# Minibinder variants against a Nocardia IPT/TIG domain-containing protein

The target is an IPT/TIG domain-containing protein from Nocardia, possibly a single domain of it.

Target sequence: MESAGPQSESGHLPVQRKNLHRTRRHRPTITSISPTSGPTTGGNSVTISGAGFTGPLTVRFGSTATTFTIDSATQITAVAPGGSGAMQVTVTGSGGTSNGLTYTYV

Starting binder sequence: SSKSPKEIAEEILAEYDDSPEELKEMVKENGPDGPAMQVPPEAAAEYGVSPADVEKGFREIALELIAAD

A model of the two together, with the target as the first chain:
Amino acid sequence: MESAGPQSESGHLPVQRKNLHRTRRHRPTITSISPTSGPTTGGNSVTISGAGFTGPLTVRFGSTATTFTIDSATQITAVAPGGSGAMQVTVTGSGGTSNGLTYTYV
Amino acid sequence: SSKSPKEIAEEILAEYDDSPEELKEMVKENGPDGPAMQVPPEAAAEYGVSPADVEKGFREIALELIAAD
Repeated sequence: MESAGPQSESGHLPVQRKNLHRTRRHRPTITSISPTSGPTTGGNSVTISGAGFTGPLTVRFGSTATTFTIDSATQITAVAPGGSGAMQVTVTGSGGTSNGLTYTYV
Repeated sequence: SSKSPKEIAEEILAEYDDSPEELKEMVKENGPDGPAMQVPPEAAAEYGVSPADVEKGFREIALELIAAD
């Protein structure tokens, strides 16, 4: 059964239905973070640039999830949590977890 | 007759083919008041709500799943 169902099936162009729209998103990606380092106490803003920031997301520094604002599909402003050492910054959405970029606690 | 934050969040998850189980795990790890799952502002605007409303809806979905265990 290939038809998507006959509700408004009056033979119109496919733009009237959403049954063939892609419902799965690609994994987010990050291309840069700024700054790449900050205090071990955290609390500072880190801008994450990338793509695929379109669905429910979480942002982690290492294993620590943190507070953030999605500015657009390509930019997130996160608050660095407290921590130490070098941690991978990742964004996780429905397509999985992004690549990591290194954030260094100083 | 307006949709609730939870109903809107469910529609967003379905549109993206997302798993509510991921939301459940986020709340289990961080607690009910921990970091929230967000969407871009334009996604919330398509449903006529704020990003905060969608975020609340995601949390409600997760907590309901935890309670149903």

Every structure and binding outcome here is computed, and none is measured.

## 1. Pro35 to Leu and Phe58 to Leu

The binder's Pro35, in a loop, rests on target Ala65 and Thr66, while its Phe58, in helix 4, lies against target Pro56. The variant with Leu at both positions is predicted to bind less tightly than the starting design, which remains the working design. Its placement on the target is uncertain. Losing either the rigid proline or the aromatic ring could be responsible.

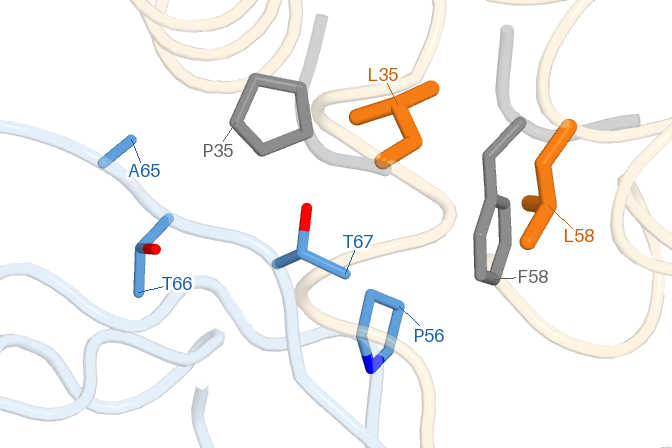
Pro35 to Leu and Phe58 to Leu, overlaid on the earlier pose near target Pro56, Ala65 and Thr66, with old side chains gray, new ones orange and target residues blue. Dashes in these pictures mark polar contacts in a single prediction; the discussion ignores those that don't recur across predictions.

## 2. Leu13 to His

Leu13, in the binder's helix 1, only grazes target Pro56. Modeling suggests that the binder loses affinity with His here. No reliable pose emerges, and so faint a contact explains little. A polar ring may fit poorly where leucine helps the binder's helices pack.

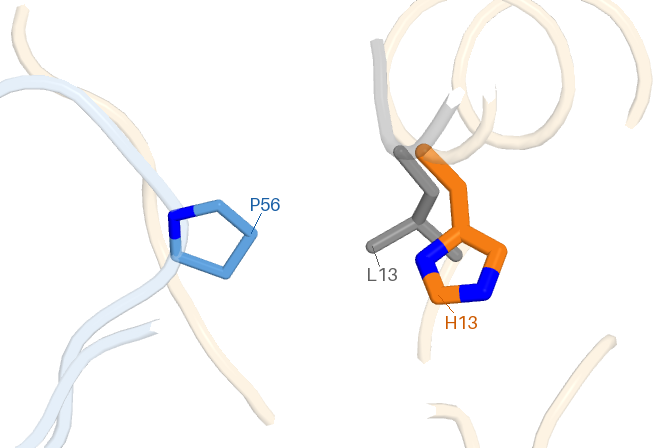
Leu13 to His, overlaid on the earlier pose beside target Pro56.

## 3. Val39 to Met

The binder's loop residue Val39 sits against target Gly55 and Pro56. The change to Met seems to hurt predicted binding and leaves the docking unresolved. This target loop offers little more than backbone and a proline ring, which may suit compact valine better than a long, flexible chain.

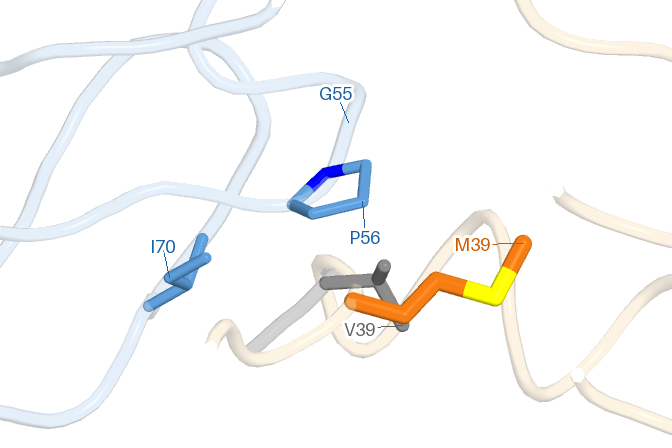
Val39 to Met, overlaid on the earlier pose near target Gly55, Pro56 and Ile70.

## 4. Met37 to Phe and Phe58 to Tyr

The binder's loop residue Met37 brushes target Pro56 and Leu57, and its Phe58 also meets Pro56. This variant is expected to bind less tightly than the working design. It has no dependable pose. A stiff ring at 37 or an added hydroxyl at 58 might disturb packing around the target proline, but the effects cannot be separated.

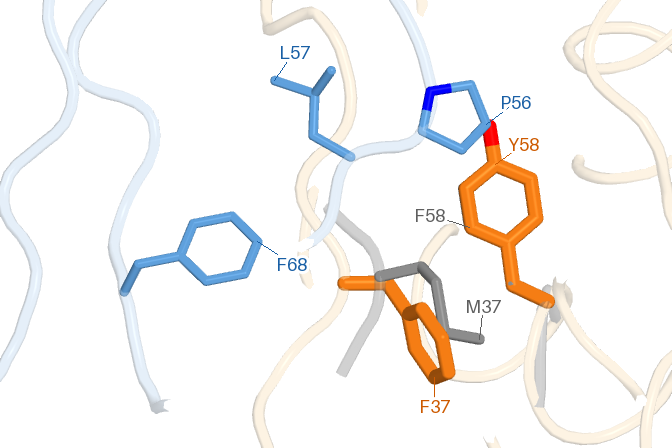
Met37 to Phe and Phe58 to Tyr, overlaid on the earlier pose near target Pro56, Leu57 and Phe68.

## 5. Ala14 to Pro and Gln38 to Lys

Ala14, in the binder's helix 1, has no steady target contact. Its loop residue Gln38 pairs backbone to backbone with target Leu57, and both packs against and hydrogen-bonds to the backbone of target strand residues Phe68 and Ile70. With both changes, the modeled affinity falls and the pose becomes uncertain. Proline may disrupt the helix, and lysine cannot both donate and accept hydrogen bonds as glutamine's amide does.

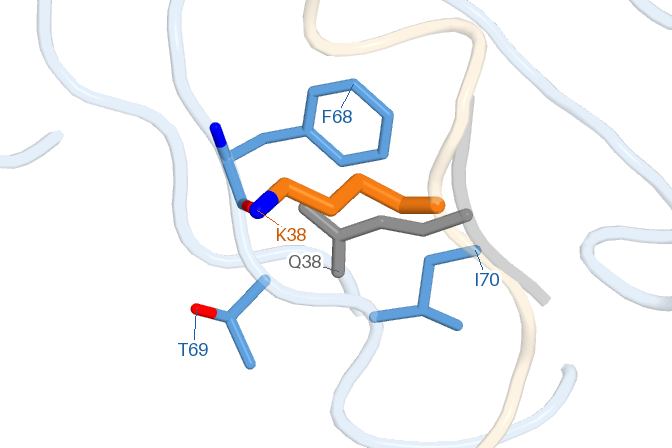
Gln38 to Lys, overlaid on the earlier pose near target Phe68, Thr69 and Ile70.

## 6. Pro40 to Ala

Pro40, in the binder's loop, nestles against target Phe53, Thr54 and Ile70. The change to Ala appears to weaken predicted binding. The variant cannot be placed reliably. Alanine offers less nonpolar surface and frees the backbone, so both packing and loop shape may suffer.

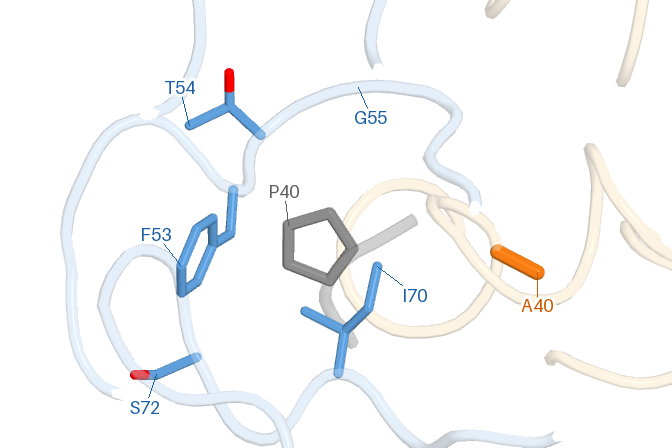
Pro40 to Ala, overlaid on the earlier pose near target Phe53, Thr54 and Ile70.

## 7. Gln38 to Phe

This variant changes only binder Gln38, the residue hydrogen-bonded to target Leu57, Phe68 and Ile70. It is predicted to bind less tightly than the working design, and its position is unresolved. Although target Phe68 and Ile70 are hydrophobic, their exposed backbone probably favors a polar partner, which a phenyl ring cannot be.

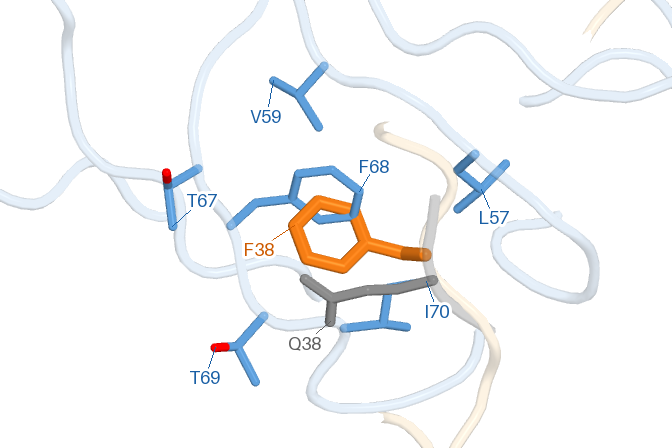
Gln38 to Phe, overlaid on the earlier pose near target Leu57, Phe68 and Ile70.

## 8. Glu29 to Asp and Asn30 to Trp

In the binder's helix 2, Glu29 forms a salt bridge with target Arg60, and Asn30 skims target Ala65. Modeling suggests that the binder roughly retains its affinity, so the working design stays. Aspartate keeps the charge on a shorter arm, but without a trustworthy pose the fate of the salt bridge is unknown.

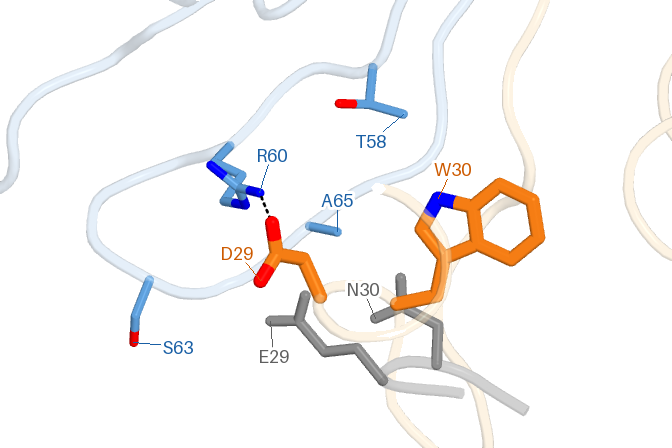
Glu29 to Asp and Asn30 to Trp, near target Thr58, Arg60 and Ala65.

## 9. Asn30 to Gln

Binder Asn30, in marginal contact with target Ala65, is lengthened by one carbon. The change seems to do little to predicted binding and is not kept. The pose is again uncertain, but similar outcomes with Gln and Trp suggest that this position contributes little.

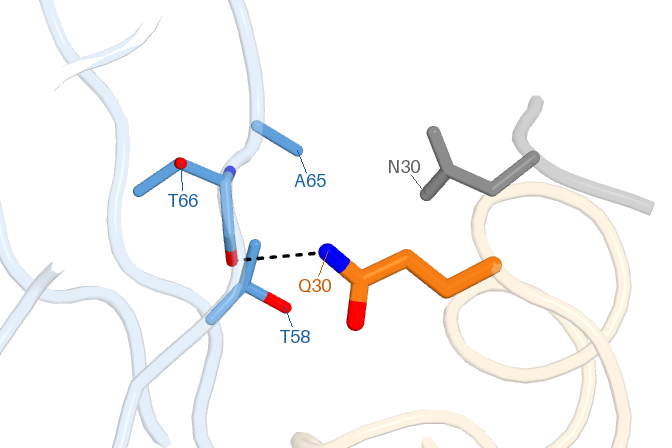
Asn30 to Gln, near target Thr58, Ala65 and Thr66.

## 10. Pro40 to Thr

Threonine replaces the binder proline that lies against target Phe53, Thr54 and Ile70. This variant is expected to bind less tightly than the working design. Its docking is unreliable. Threonine is closer to proline in size than alanine is, so the common problem may be loss of the ring and its restraint on the loop.

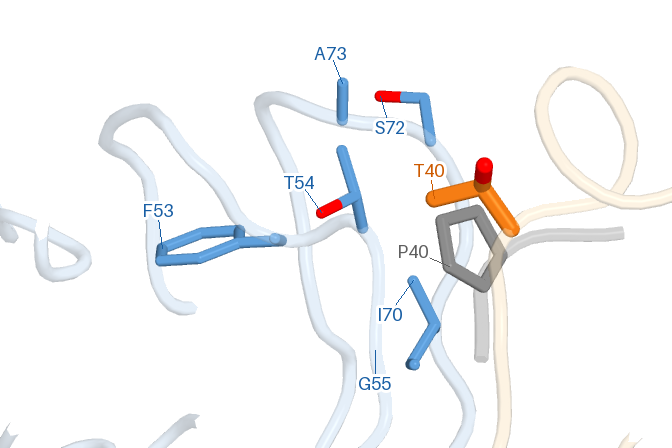
Pro40 to Thr, near target Phe53, Thr54 and Ile70.

## 11. Phe58 to Leu

Binder Phe58, which contacts target Pro56, now changes to Leu on its own. The binder loses affinity in the model and has no well-defined pose. This change could therefore account for the result of variant 1. Aromatic faces pack well on proline, and leucine may replace neither that contact nor the ring's bulk within the binder.

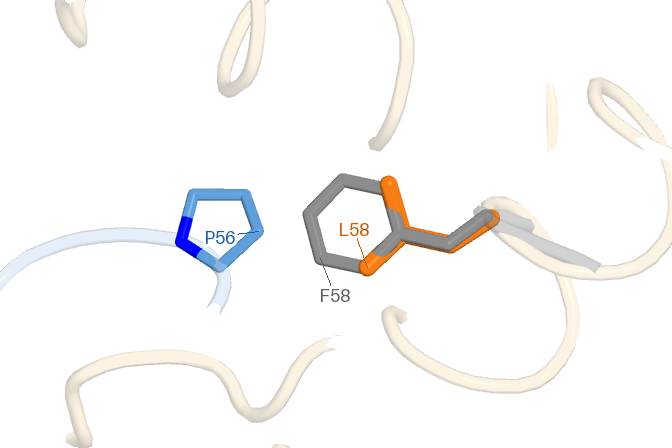
Phe58 to Leu, overlaid on the earlier pose beside target Pro56.

## 12. Asp17 to Gly and Ala43 to Ile

Neither the binder's loop residue Asp17 nor Ala43 in its helix 3 touches the target consistently. Together the changes seem to help predicted binding, and this variant becomes the working design.

Ile43 now packs against target Thr54, and Gly17 grazes target Arg25. Meanwhile, binder Tyr16 loses its hydrogen bond to the target's Thr54 backbone, and binder Val39 leaves target Gly55. The added nonpolar contact or a more flexible loop may outweigh those losses, but neither change is tested alone.

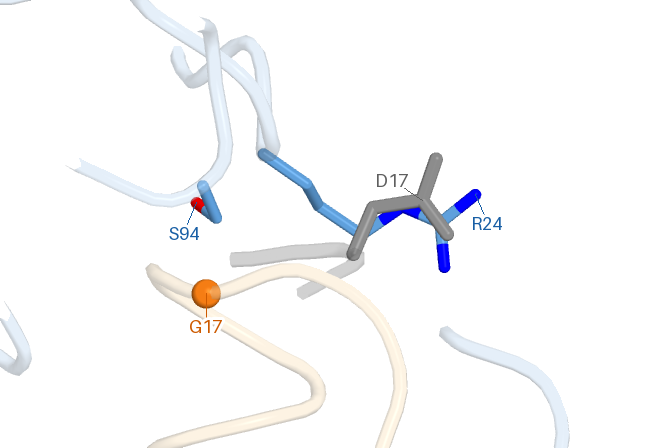
Asp17 to Gly near target Arg24 and Ser94, with the old binder overlaid on the new pose.

## 13. Glu15 to Ser and Gln38 to Trp

Glu15, in the binder's helix 1, has no lasting target contact. Its Gln38 hydrogen-bonds to the backbone of target Phe68 and Ile70 and packs along Phe68, Thr69 and Ile70. This variant is predicted to bind far less tightly than the working design. No credible pose is found. Given variant 7, replacing the amide with a bulky ring is the likelier cause, though Ser15 may contribute.

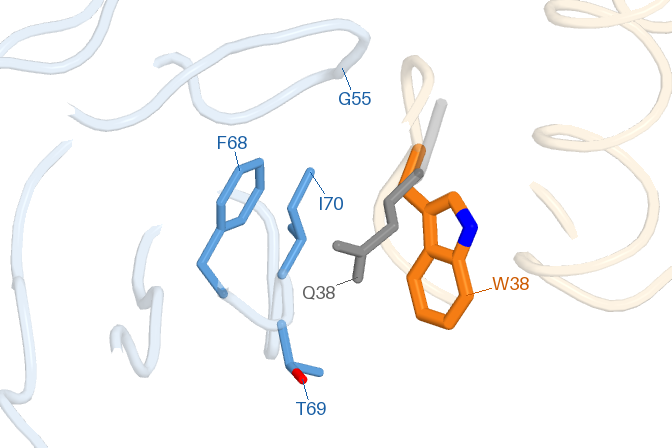
Gln38 to Trp, overlaid on the earlier pose near target Phe68, Thr69 and Ile70.

## 14. Asp18 to Leu

The binder's loop residue Asp18 rests against target Ser94, without the hydrogen bond it made there in the starting design. Modeling suggests a large gain in affinity with Leu, and the variant becomes the working design.

Leu18 touches both Ser94 and Pro56 of the target. The pose shifts, and binder Gln38 loses its hydrogen bond to the target's Phe68 backbone. Leucine probably helps by covering the nonpolar proline ring while removing a charge that is costly to bury.

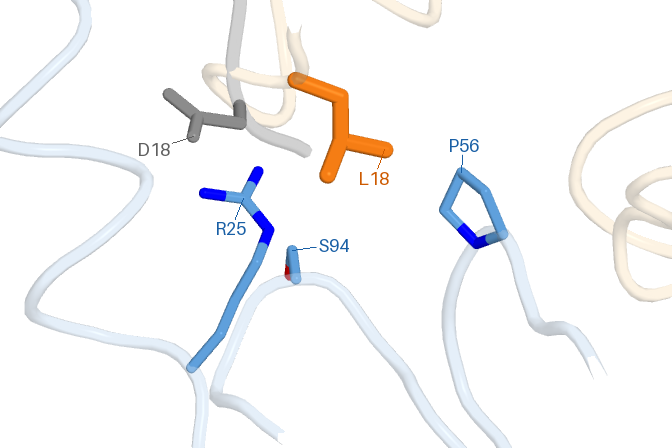
Asp18 to Leu, near target Arg25, Pro56 and Ser94.

## 15. Met26 to Tyr and Gln38 to Leu

Met26, in the binder's helix 2, lies on target strand residue Thr58. Binder Gln38 now pairs with the backbone of target Leu57 and packs against Phe68. These changes seem to hurt predicted binding badly, and the pose is unresolved. Tyrosine may crowd Thr58, or leucine may sit poorly beside the target's polar backbone, and either could dominate.

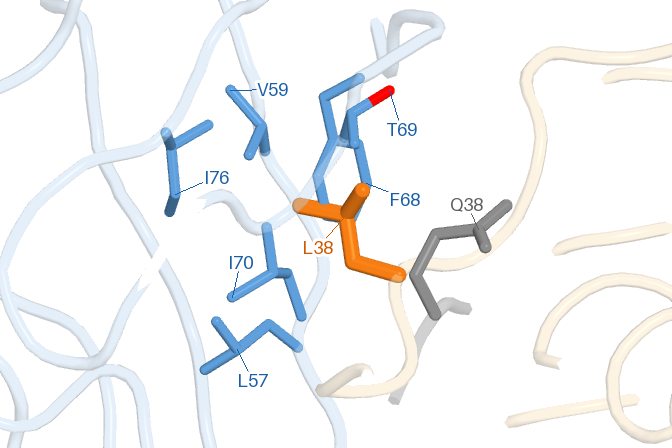
Gln38 to Leu, overlaid on the earlier pose near target Leu57, Phe68 and Ile70.

## 16. Pro35 to Thr

Binder Pro35 still rests on target Ala65 and Thr66. The Thr variant is expected to bind less tightly than the working design. Thr35 instead packs against target Thr67 and hydrogen-bonds to it. That bond apparently does not repay the loss of proline's original packing or its hold on the loop.

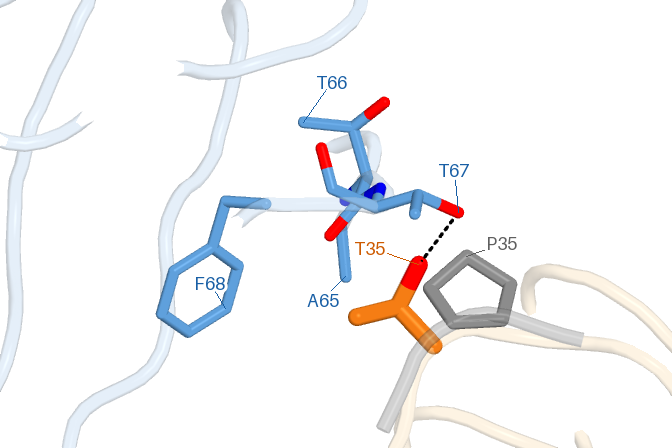
Pro35 to Thr, near target Ala65, Thr66 and Thr67.

## 17. Ala36 to Leu

The binder's loop residue Ala36 makes only glancing contact with target Phe68. With Leu here, the binder gains modeled affinity, and this variant becomes the working design. Leu36 likewise only brushes Phe68, so the contacts do not explain the gain.

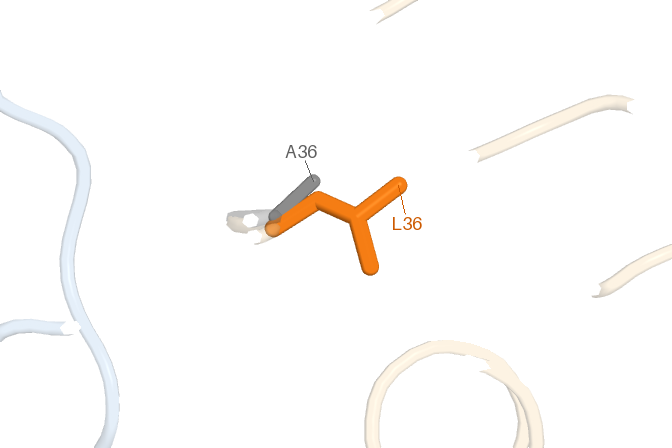
Ala36 to Leu, with no target residue close enough to be drawn.

## 18. Met26 to Gln and Met37 to Arg

Binder Met26 lies on target Thr58, and binder Met37 now covers both Pro56 and Thr58 of the target. The changes seem to hurt predicted binding severely, leaving no reliable pose. Both put polar groups onto a patch that was covered by nonpolar side chains, and Arg37 may also be repelled by target Arg60. Their separate shares are unknown.

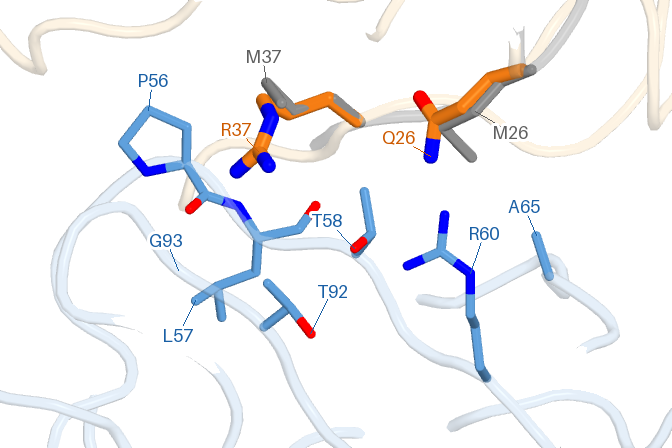
Met26 to Gln and Met37 to Arg, overlaid on the earlier pose near target Pro56, Thr58 and Arg60.

## 19. Glu15 to Arg

Binder Glu15 now lightly touches target Arg25. The Arg variant is predicted to bind about as tightly as the working design and is not kept. Arg15 makes no steady target contact. The tolerance for a reversed charge suggests that the original contact matters little.

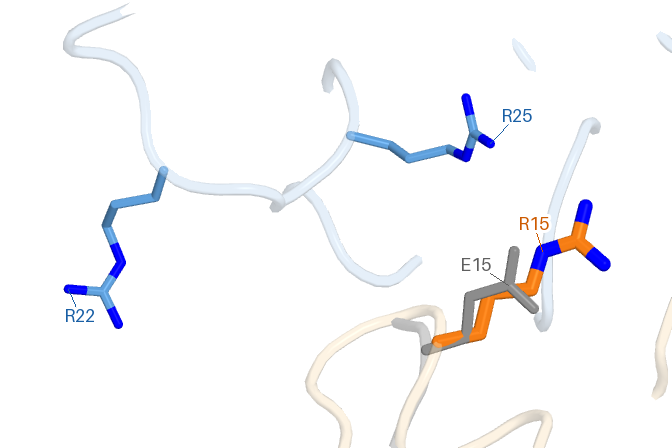
Glu15 to Arg, near target Arg22 and Arg25.

## The final design

The best design overall is variant 17, which carries Asp17 to Gly, Asp18 to Leu, Ala36 to Leu and Ala43 to Ile. It is predicted to bind far more tightly than the starting design, and its interface is modeled with confidence.

Final binder sequence: SSKSPKEIAEEILAEYGLSPEELKEMVKENGPDGPLMQVPPEIAAEYGVSPADVEKGFREIALELIAAD

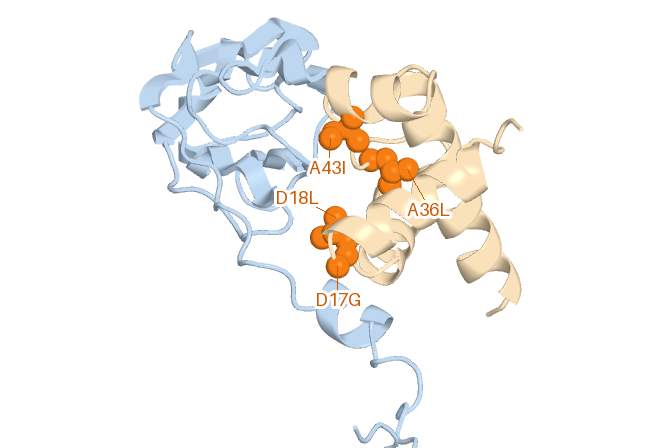
The final complex, with the target pale blue, the binder pale orange and the side chains that differ from the start as orange spheres.

## What this target wants from a binder

The predictions favor nonpolar cover around target Pro56, supplied by binder Tyr16, Leu18, Met37 and Val39. Tyr16 and Leu18 also reach target Ser94, and leucine in place of aspartate at 18 gives the clearest gain from a single change. Binder Met26 and Met37 cover target Thr58, where flexible, nonpolar chains appear suitable, although they are only changed in combinations. Target Arg60 finds an acidic partner, binder Glu29 at the start and Glu22 at the end.

In the binder's contact loop, the models favor Pro35 against target Ala65 and Thr66, compact Val39, and Pro40 against target Thr54, Gly55 and Ile70. They also favor Gln38, which pairs with the backbone of target Leu57 and packs on Phe68; every variant that replaces it fares worse. Leu36 is preferred for unclear reasons, and Gly17 and Ile43 are supported only as a pair.

The predictions argue against removing either loop proline, placing aromatic rings at binder position 38, lengthening Val39 or making both methionines polar. They also favor keeping binder Leu13 and Phe58, even though neither is a main contact in the final model. Binder positions 15 and 30 appear more tolerant, but show no predicted gain.